The starting design is a 91-residue minibinder directed at a ferredoxin from an unclassified Castellaniella, or possibly one domain of that protein.

Target sequence: MYIILTSKPGVYSATIRIGGTPIETYQYLFYGRCKAVFSLVRIDADIKIDIVEDTPPHIRNVVSSKFLDHFDTLDEARAELNHLVHFGGLDAVLQRCEPSGAVA

Starting binder sequence: MEEVLRHIGNKLPYFPEPVGDYIKLVVFRPNKKDPNLYDALVIYLDKKTGLFSASIEDVPEMSPDAELPPDYDEGLSLRGIFYILEQMEPR

This is the structural model for those sequences.
Amino acid sequence: MYIILTSKPGVYSATIRIGGTPIETYQYLFYGRCKAVFSLVRIDADIKIDIVEDTPPHIRNVVSSKFLDHFDTLDEARAELNHLVHFGGLDAVLQRCEPSGAVA
Amino acid sequence: MEEVLRHIGNKLPYFPEPVGDYIKLVVFRPNKKDPNLYDALVIYLDKKTGLFSASIEDVPEMSPDAELPPDYDEGLSLRGIFYILEQMEPR
Repeated sequence: MYIILTSKPGVYSATIRIGGTPIETYQYLFYGRCKAVFSLVRIDADIKIDIVEDTPPHIRNVVSSKFLDHFDTLDEARAELNHLVHFGGLDAVLQRCEPSGAVA
Repeated sequence: MEEVLRHIGNKLPYFPEPVGDYIKLVVFRPNKKDPNLYDALVIYLDKKTGLFSASIEDVPEMSPDAELPPDYDEGLSLRGIFYILEQMEPR
């Protein structure tokens, strides 16, 4: 099953320690500014997600993936991302990036 | 808790209730896979520590009586609660 990890640059970063395989990563651009980073992650069971604030003192929250929407297929997860772009208006762009260089 | 309620606004139905040393909040959304169910997000704020506990379960109706299952997240800050809510809210 698949989940979508959301990070917001300058606000918080979402990362996984174990149990998930990052597949695809996207930057959500609004008027050319990156407002979010979405990572499509494959999981076999619910995992723990580290949510770390980007500003000092970098408060850490550990959140279960059970609060996230689960998708049966990668295509369903991709469709959810595309829905966010279409609903976000004309100046919202979803740009795929390399997992090693842009995964939040 | 006022920050959490302000964040939710009228995007999702919710029921706040003081419970001893805690403030309980139950937030609902329609279940995306089963139209006969709701996702019930159950949140407790510990007034002494200022930290939250949260879990989520499927329920057949929007009742404020939903309880935390044993496998809940604890020690959450306000950011943790906002992250969870952002994942549930319509975009």

All structures and outcomes below are computed by a structural model, and remain plausible predictions that no measurement has verified.

The binder sits against the target with several strands and a helix. Its L41, A54, I56 and I84 gather around target F67, while its D73 meets the target strand carrying V63. The binder helix lays R79 and Y83 across target Y12 and I51. Around these contacts, binder R29, K32, K33, E86 and R91 form salt bridges with target D69, D72, K8 and E80. Each variant is built on, and compared with, the best design so far, called the reference.

## Variant 1: D73->Q

Binder D73, in a strand, forms a salt bridge with target K48, rests against V63 and hydrogen bonds to the backbone of S64. With glutamine here, predicted affinity is about the same, and the reference stands. Q73 loses the salt bridge but bonds to the target backbone at both V62 and S64, and touches V63 and F67. The longer, neutral side chain seems to trade a charge pair for contacts of similar worth.

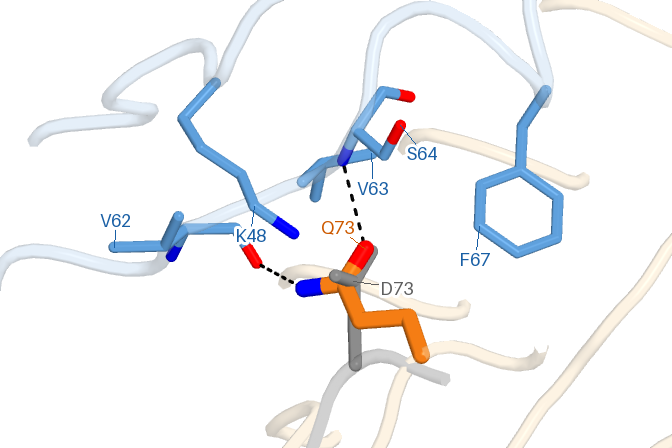
D73->Q with target K48, V62, V63, S64 and F67, showing the old side chain in gray, the new one in orange and target residues in blue. The close-ups each come from a single predicted structure, whose polar contacts are dashed; a bond that most other predictions lack is treated as absent in the text.

## Variant 2: P18->R

P18 lies in a binder strand and has no lasting contact with the target. Replacing it with arginine leaves predicted affinity essentially unchanged, and the change is not kept. R18 also stays clear of the target, so its charge finds no partner there.

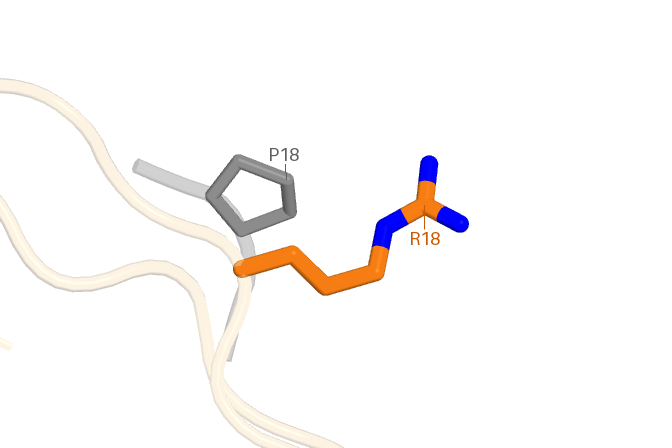
P18->R, with no target residue near enough to be drawn.

## Variant 3: R79->M

R79, in the binder helix, lies along target Y12, I51 and E53. Predicted affinity holds level with methionine, so arginine stays. M79 touches target V11 and E53. Both side chains are long and flexible, which suggests that surface coverage can serve here without a positive charge.

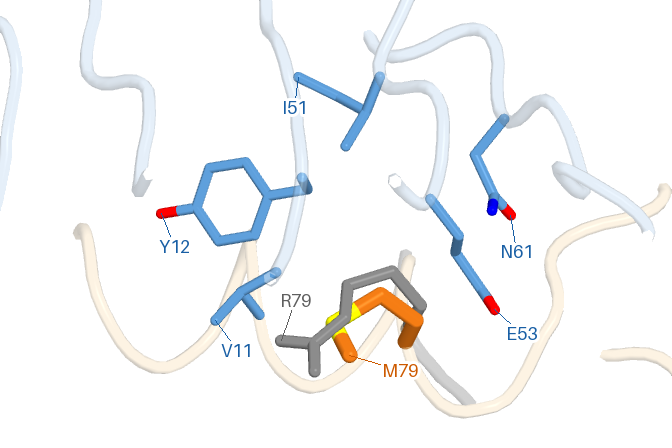
R79->M with target V11, Y12, I51, E53 and N61.

## Variant 4: A54->L

Binder A54 presents its methyl group from a strand to target F67. When it becomes leucine, predicted affinity falls, and the variant is discarded. L54 still touches F67, but binder S55 loses its hydrogen bond to target K66, and binder D73 loses its contacts with target V63 and S64. New contacts appear, including those of binder Y83 with target T6, without making up the loss. The larger side chain probably crowds F67 and shifts the fit.

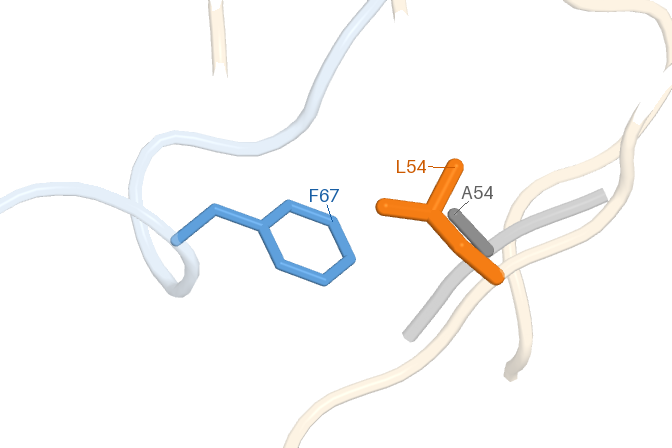
A54->L beside target F67.

## Variant 5: L12->M

Binder L12 is a strand residue with no regular target partner. Methionine makes no appreciable difference to predicted affinity and is not adopted. M12 likewise stays off the target, and this exchange of similar hydrophobic side chains leaves the contacts as they were.

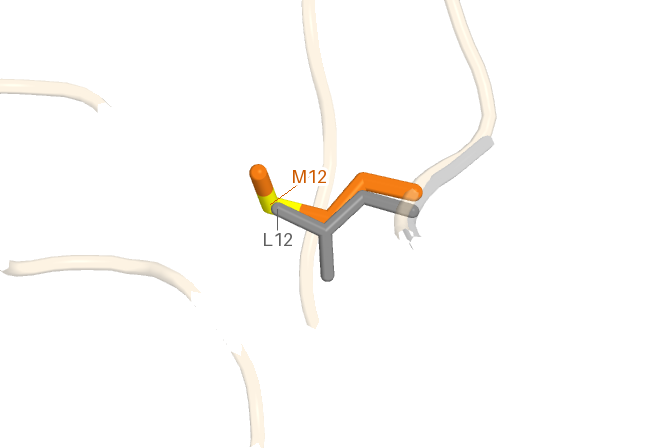
L12->M, with no target residue within drawing range.

## Variant 6: P16->V, P69->A and D73->Q

Binder P16, in a strand, and P69, in a loop, make no sustained target contact, whereas D73 engages target K48, V63 and S64. With all three replaced, predicted affinity rises, and this variant becomes the reference.

V16 and A69 remain off the target, and Q73 again bonds to the backbone of V62 and S64 while touching V63 and F67. As in variant 1, binder L76 settles against target V63, binder R79 reaches target N61, and binder K32 pairs with target E80. Since D73->Q alone was neutral, the gain may come from the proline replacements or from the combination. Removing proline restores a backbone NH and frees the chain's geometry, which could help the binder settle, but no single change can be credited.

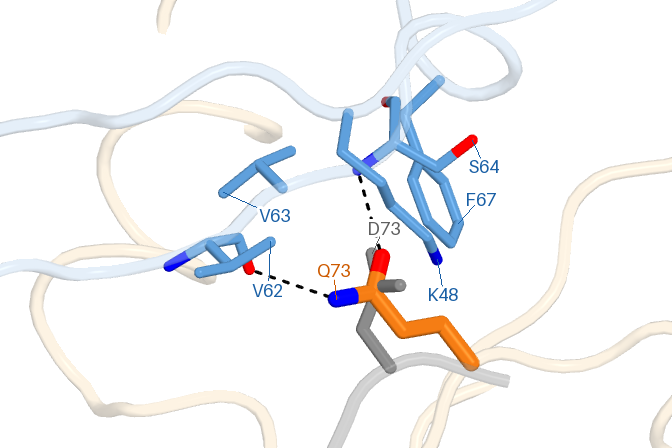
D73->Q in variant 6, with target K48, V62, V63, S64 and F67.

## Variant 7: K33->R

In the new reference, binder loop residue K33 only grazes target H70 and D72. Arginine gives much the same predicted affinity and is not carried forward. R33 forms a salt bridge with D72 and a hydrogen bond to the backbone of H70. These bonds may add little because polar groups on loops can be satisfied nearly as well by water.

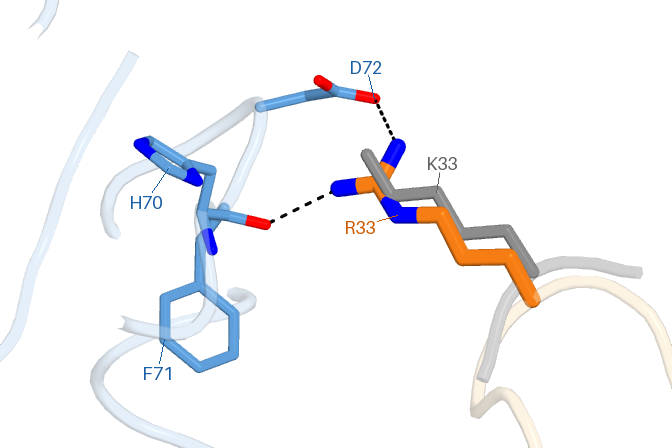
K33->R with target H70, F71 and D72.

## Variant 8: Y72->R

Y72, in a binder loop, just brushes target K66. Predicted affinity is little altered by arginine, and the reference is retained. R72 is equally marginal to K66, apparently too loosely engaged for the like charges to matter.

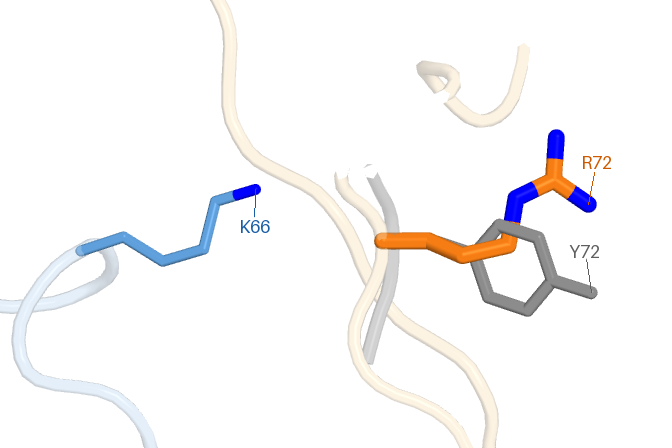
Y72->R near target K66.

## Variant 9: E86->S

From the binder helix, E86 makes a salt bridge with target K8 and a hydrogen bond to Y12. Shortening it to serine leaves predicted affinity steady, and glutamate stays. S86 loses both bonds and scarcely reaches Y12, so these polar contacts appear to contribute little on balance.

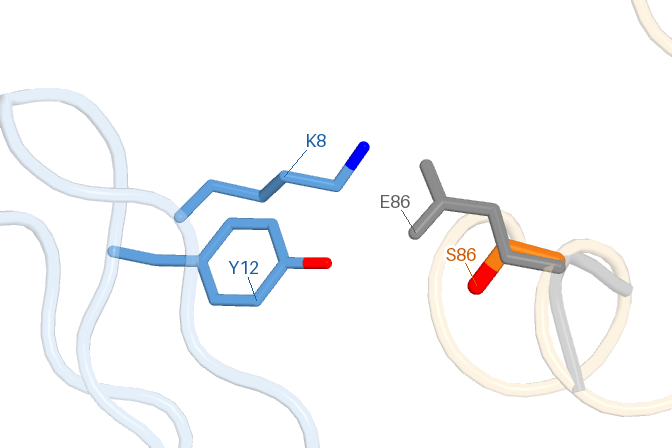
E86->S with target K8 and Y12.

## Variant 10: L76->R

Binder L76 sits in a strand and rests against target V63. With arginine, predicted affinity falls sharply, and the change is rejected. R76 leaves V63 and makes only a backbone hydrogen bond to target N61. Binder D71 also loses its bond to target K66, and binder R79 moves off target I51 and N61. A charged group probably cannot replace leucine against this nonpolar spot, and the surrounding interface rearranges.

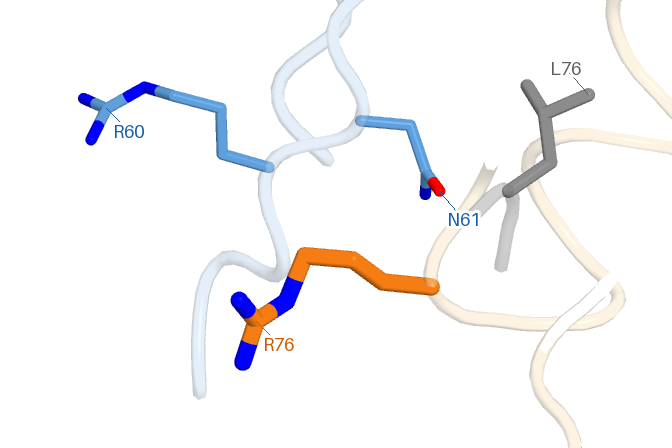
L76->R with target R60 and N61, the old binder being laid onto the new pose.

## Variant 11: Y83->Q

Y83, in the binder helix, sets its ring against target T6, Y12 and I51 and hydrogen bonds to the backbone of T6. Glutamine brings a large fall in predicted affinity, so tyrosine remains. Q83 still touches Y12 and I51 but loses T6, as does binder Q87, and binder R79 slips from target I51 and N61. Glutamine can form hydrogen bonds, but it likely lacks the reach and broad flat face that this site suits.

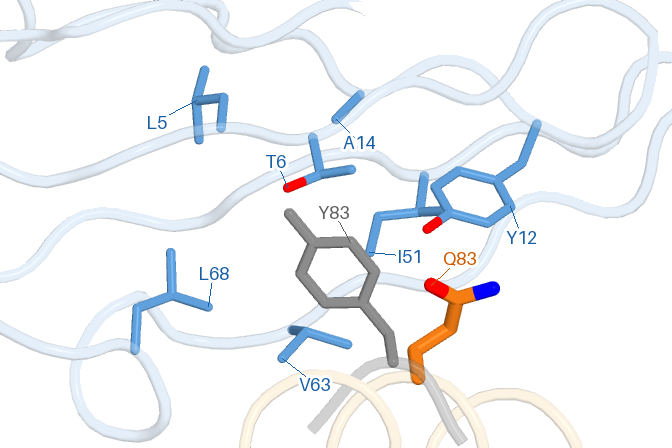
Y83->Q with target L5, T6, Y12, A14, I51, V63 and L68.

## Variant 12: E2->S

E2 lies in a loop at the binder's N terminus and does not engage the target. Predicted affinity rises with serine, and the variant becomes the reference. S2 makes no lasting contact either, and the only interface difference is that binder R91 leaves target F87. The contacts do not explain the gain.

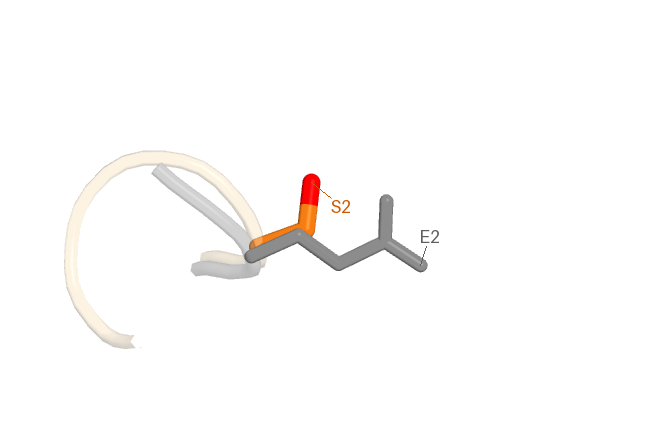
E2->S, with no target residue close enough to appear.

## Variant 13: L76->R, I84->Q and R91->K

Binder L76 touches target V63, helix residue I84 touches V63 and F67, and C-terminal R91 lies against target L84. Together these changes make predicted affinity fall steeply, and none is kept. The model cannot place the binder with confidence, so no new contacts can be described. L76->R was already very costly alone, and a polar residue at 84 may further weaken the same hydrophobic patch, but the separate effects of I84->Q and R91->K are unknown.

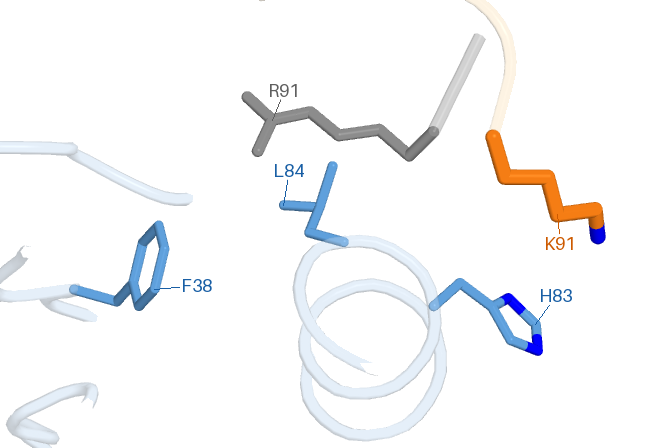
R91->K with target F38, H83 and L84.

## Variant 14: L12->M

Binder L12, still without a regular target partner, is changed to methionine again, now alongside S2, V16, A69 and Q73. This time predicted affinity rises, and M12 joins the reference. It does not contact the target itself, but binder R79 gains a salt bridge with target E53, and binder R91 pairs with target E80 and touches F87. An indirect adjustment within the binder is plausible. Given the neutral result in variant 5, any benefit seems to depend on the surrounding sequence.

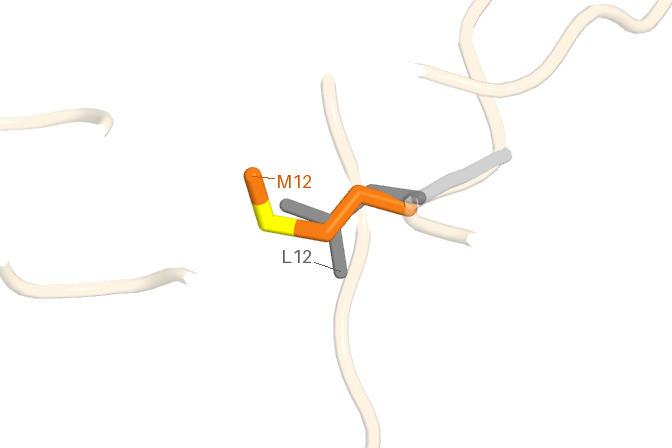
L12->M in variant 14, with no target residue near enough to show.

## Variant 15: K32->D

Binder loop residue K32 lies against target D69 and forms salt bridges with D69 and E80. Reversing its charge makes predicted affinity fall, and lysine is retained. D32 puts a negative charge close to D69, and neighboring binder K33 loses its salt bridge with target D72. Repulsion probably pushes the loop off this acidic patch.

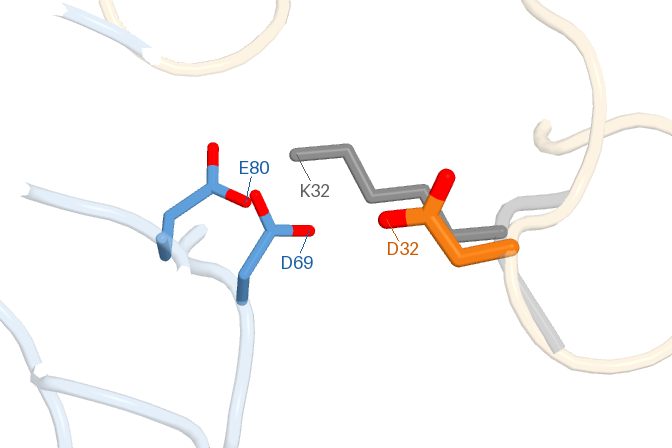
K32->D with target D69 and E80.

## Variant 16: I56->V, Q73->V and Q87->D

Binder strand residues I56 and Q73 both touch target F67, and Q73 also bonds to the backbone of V62 and S64. In the binder helix, Q87 hydrogen bonds to target T6 and rests on L68. Predicted affinity falls greatly when all three change, and the reference stands.

V56 keeps F67 and adds contact with target K66. V73 also keeps F67, but its nonpolar side chain cannot bond to the target backbone. D87 stays on L68 and trades T6 for a bond to the backbone of target D69, bringing like charges together. Binder L76 also leaves target V63. Lost hydrogen bonds and repulsion are likely contributors, though their shares cannot be separated.

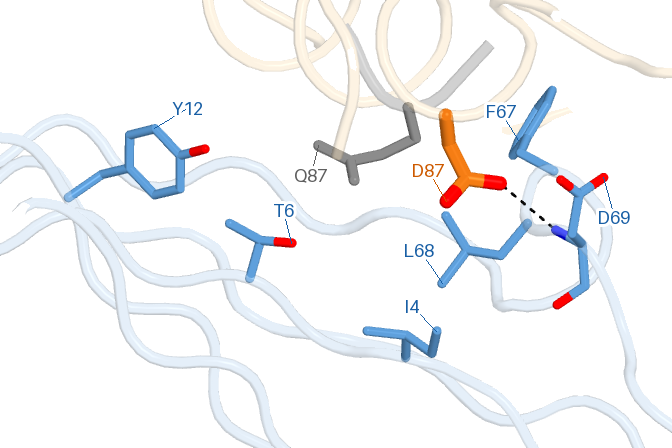
Q87->D with target I4, T6, Y12, F67, L68 and D69.

## Variant 17: Y83->T

Binder Y83 spans target T6, Y12 and I51, with its hydrogen bond to the T6 backbone. Threonine causes a large fall in predicted affinity and is not kept. T83 reaches only I51, while binder Q87 loses target T6 and binder R91 loses target H83 and F87. As with glutamine, a smaller polar side chain seems unable to fill the space of the aromatic ring.

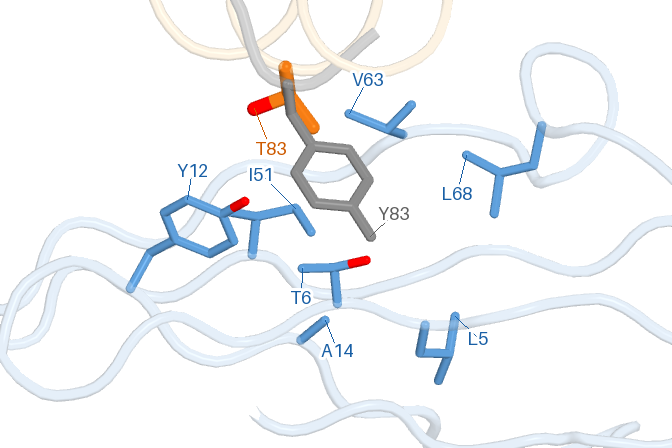
Y83->T with target L5, T6, Y12, A14, I51, V63 and L68.

## The final design and the target's preferences

The best design is variant 14, which carries E2->S, L12->M, P16->V, P69->A and D73->Q. Its predicted affinity is far above that of the start, and its interface is modelled with confidence. Only position 73 among these contacts the target, so much of the gain appears to be indirect.

Final binder sequence: MSEVLRHIGNKMPYFVEPVGDYIKLVVFRPNKKDPNLYDALVIYLDKKTGLFSASIEDVPEMSPDAELAPDYQEGLSLRGIFYILEQMEPR

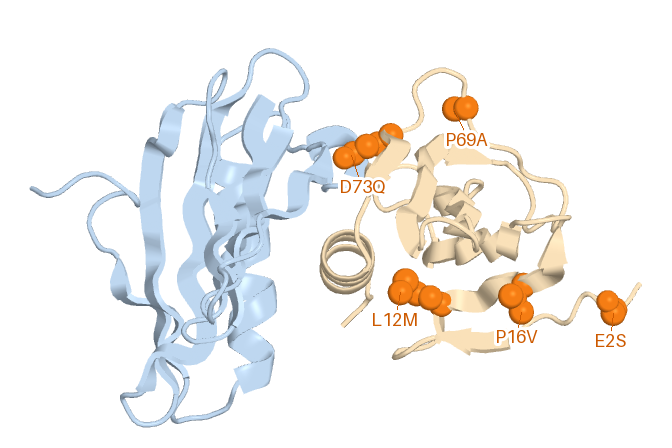
The final complex, with the target in pale blue, the binder in pale orange and the side chains that differ from the start as orange spheres.

The predictions favor a binder that covers target V63 and F67 with closely fitted nonpolar side chains: leucine at 76 and a small residue at 54, supported by L41, I56 and I84, whose individual roles are untested. They strongly favor tyrosine at binder position 83, where the ring covers target Y12 and I51 and the hydroxyl can reach the backbone of T6. A polar side chain at binder position 73 suits the exposed target backbone near S64, and a positive charge at 32 suits target D69 and E80. Binder positions 33, 72, 79 and 86 tolerate the alternatives tried.

The predictions argue against extra bulk at 54, arginine at 76, smaller polar replacements at 83, and acidic side chains near target D69, most clearly at binder position 32.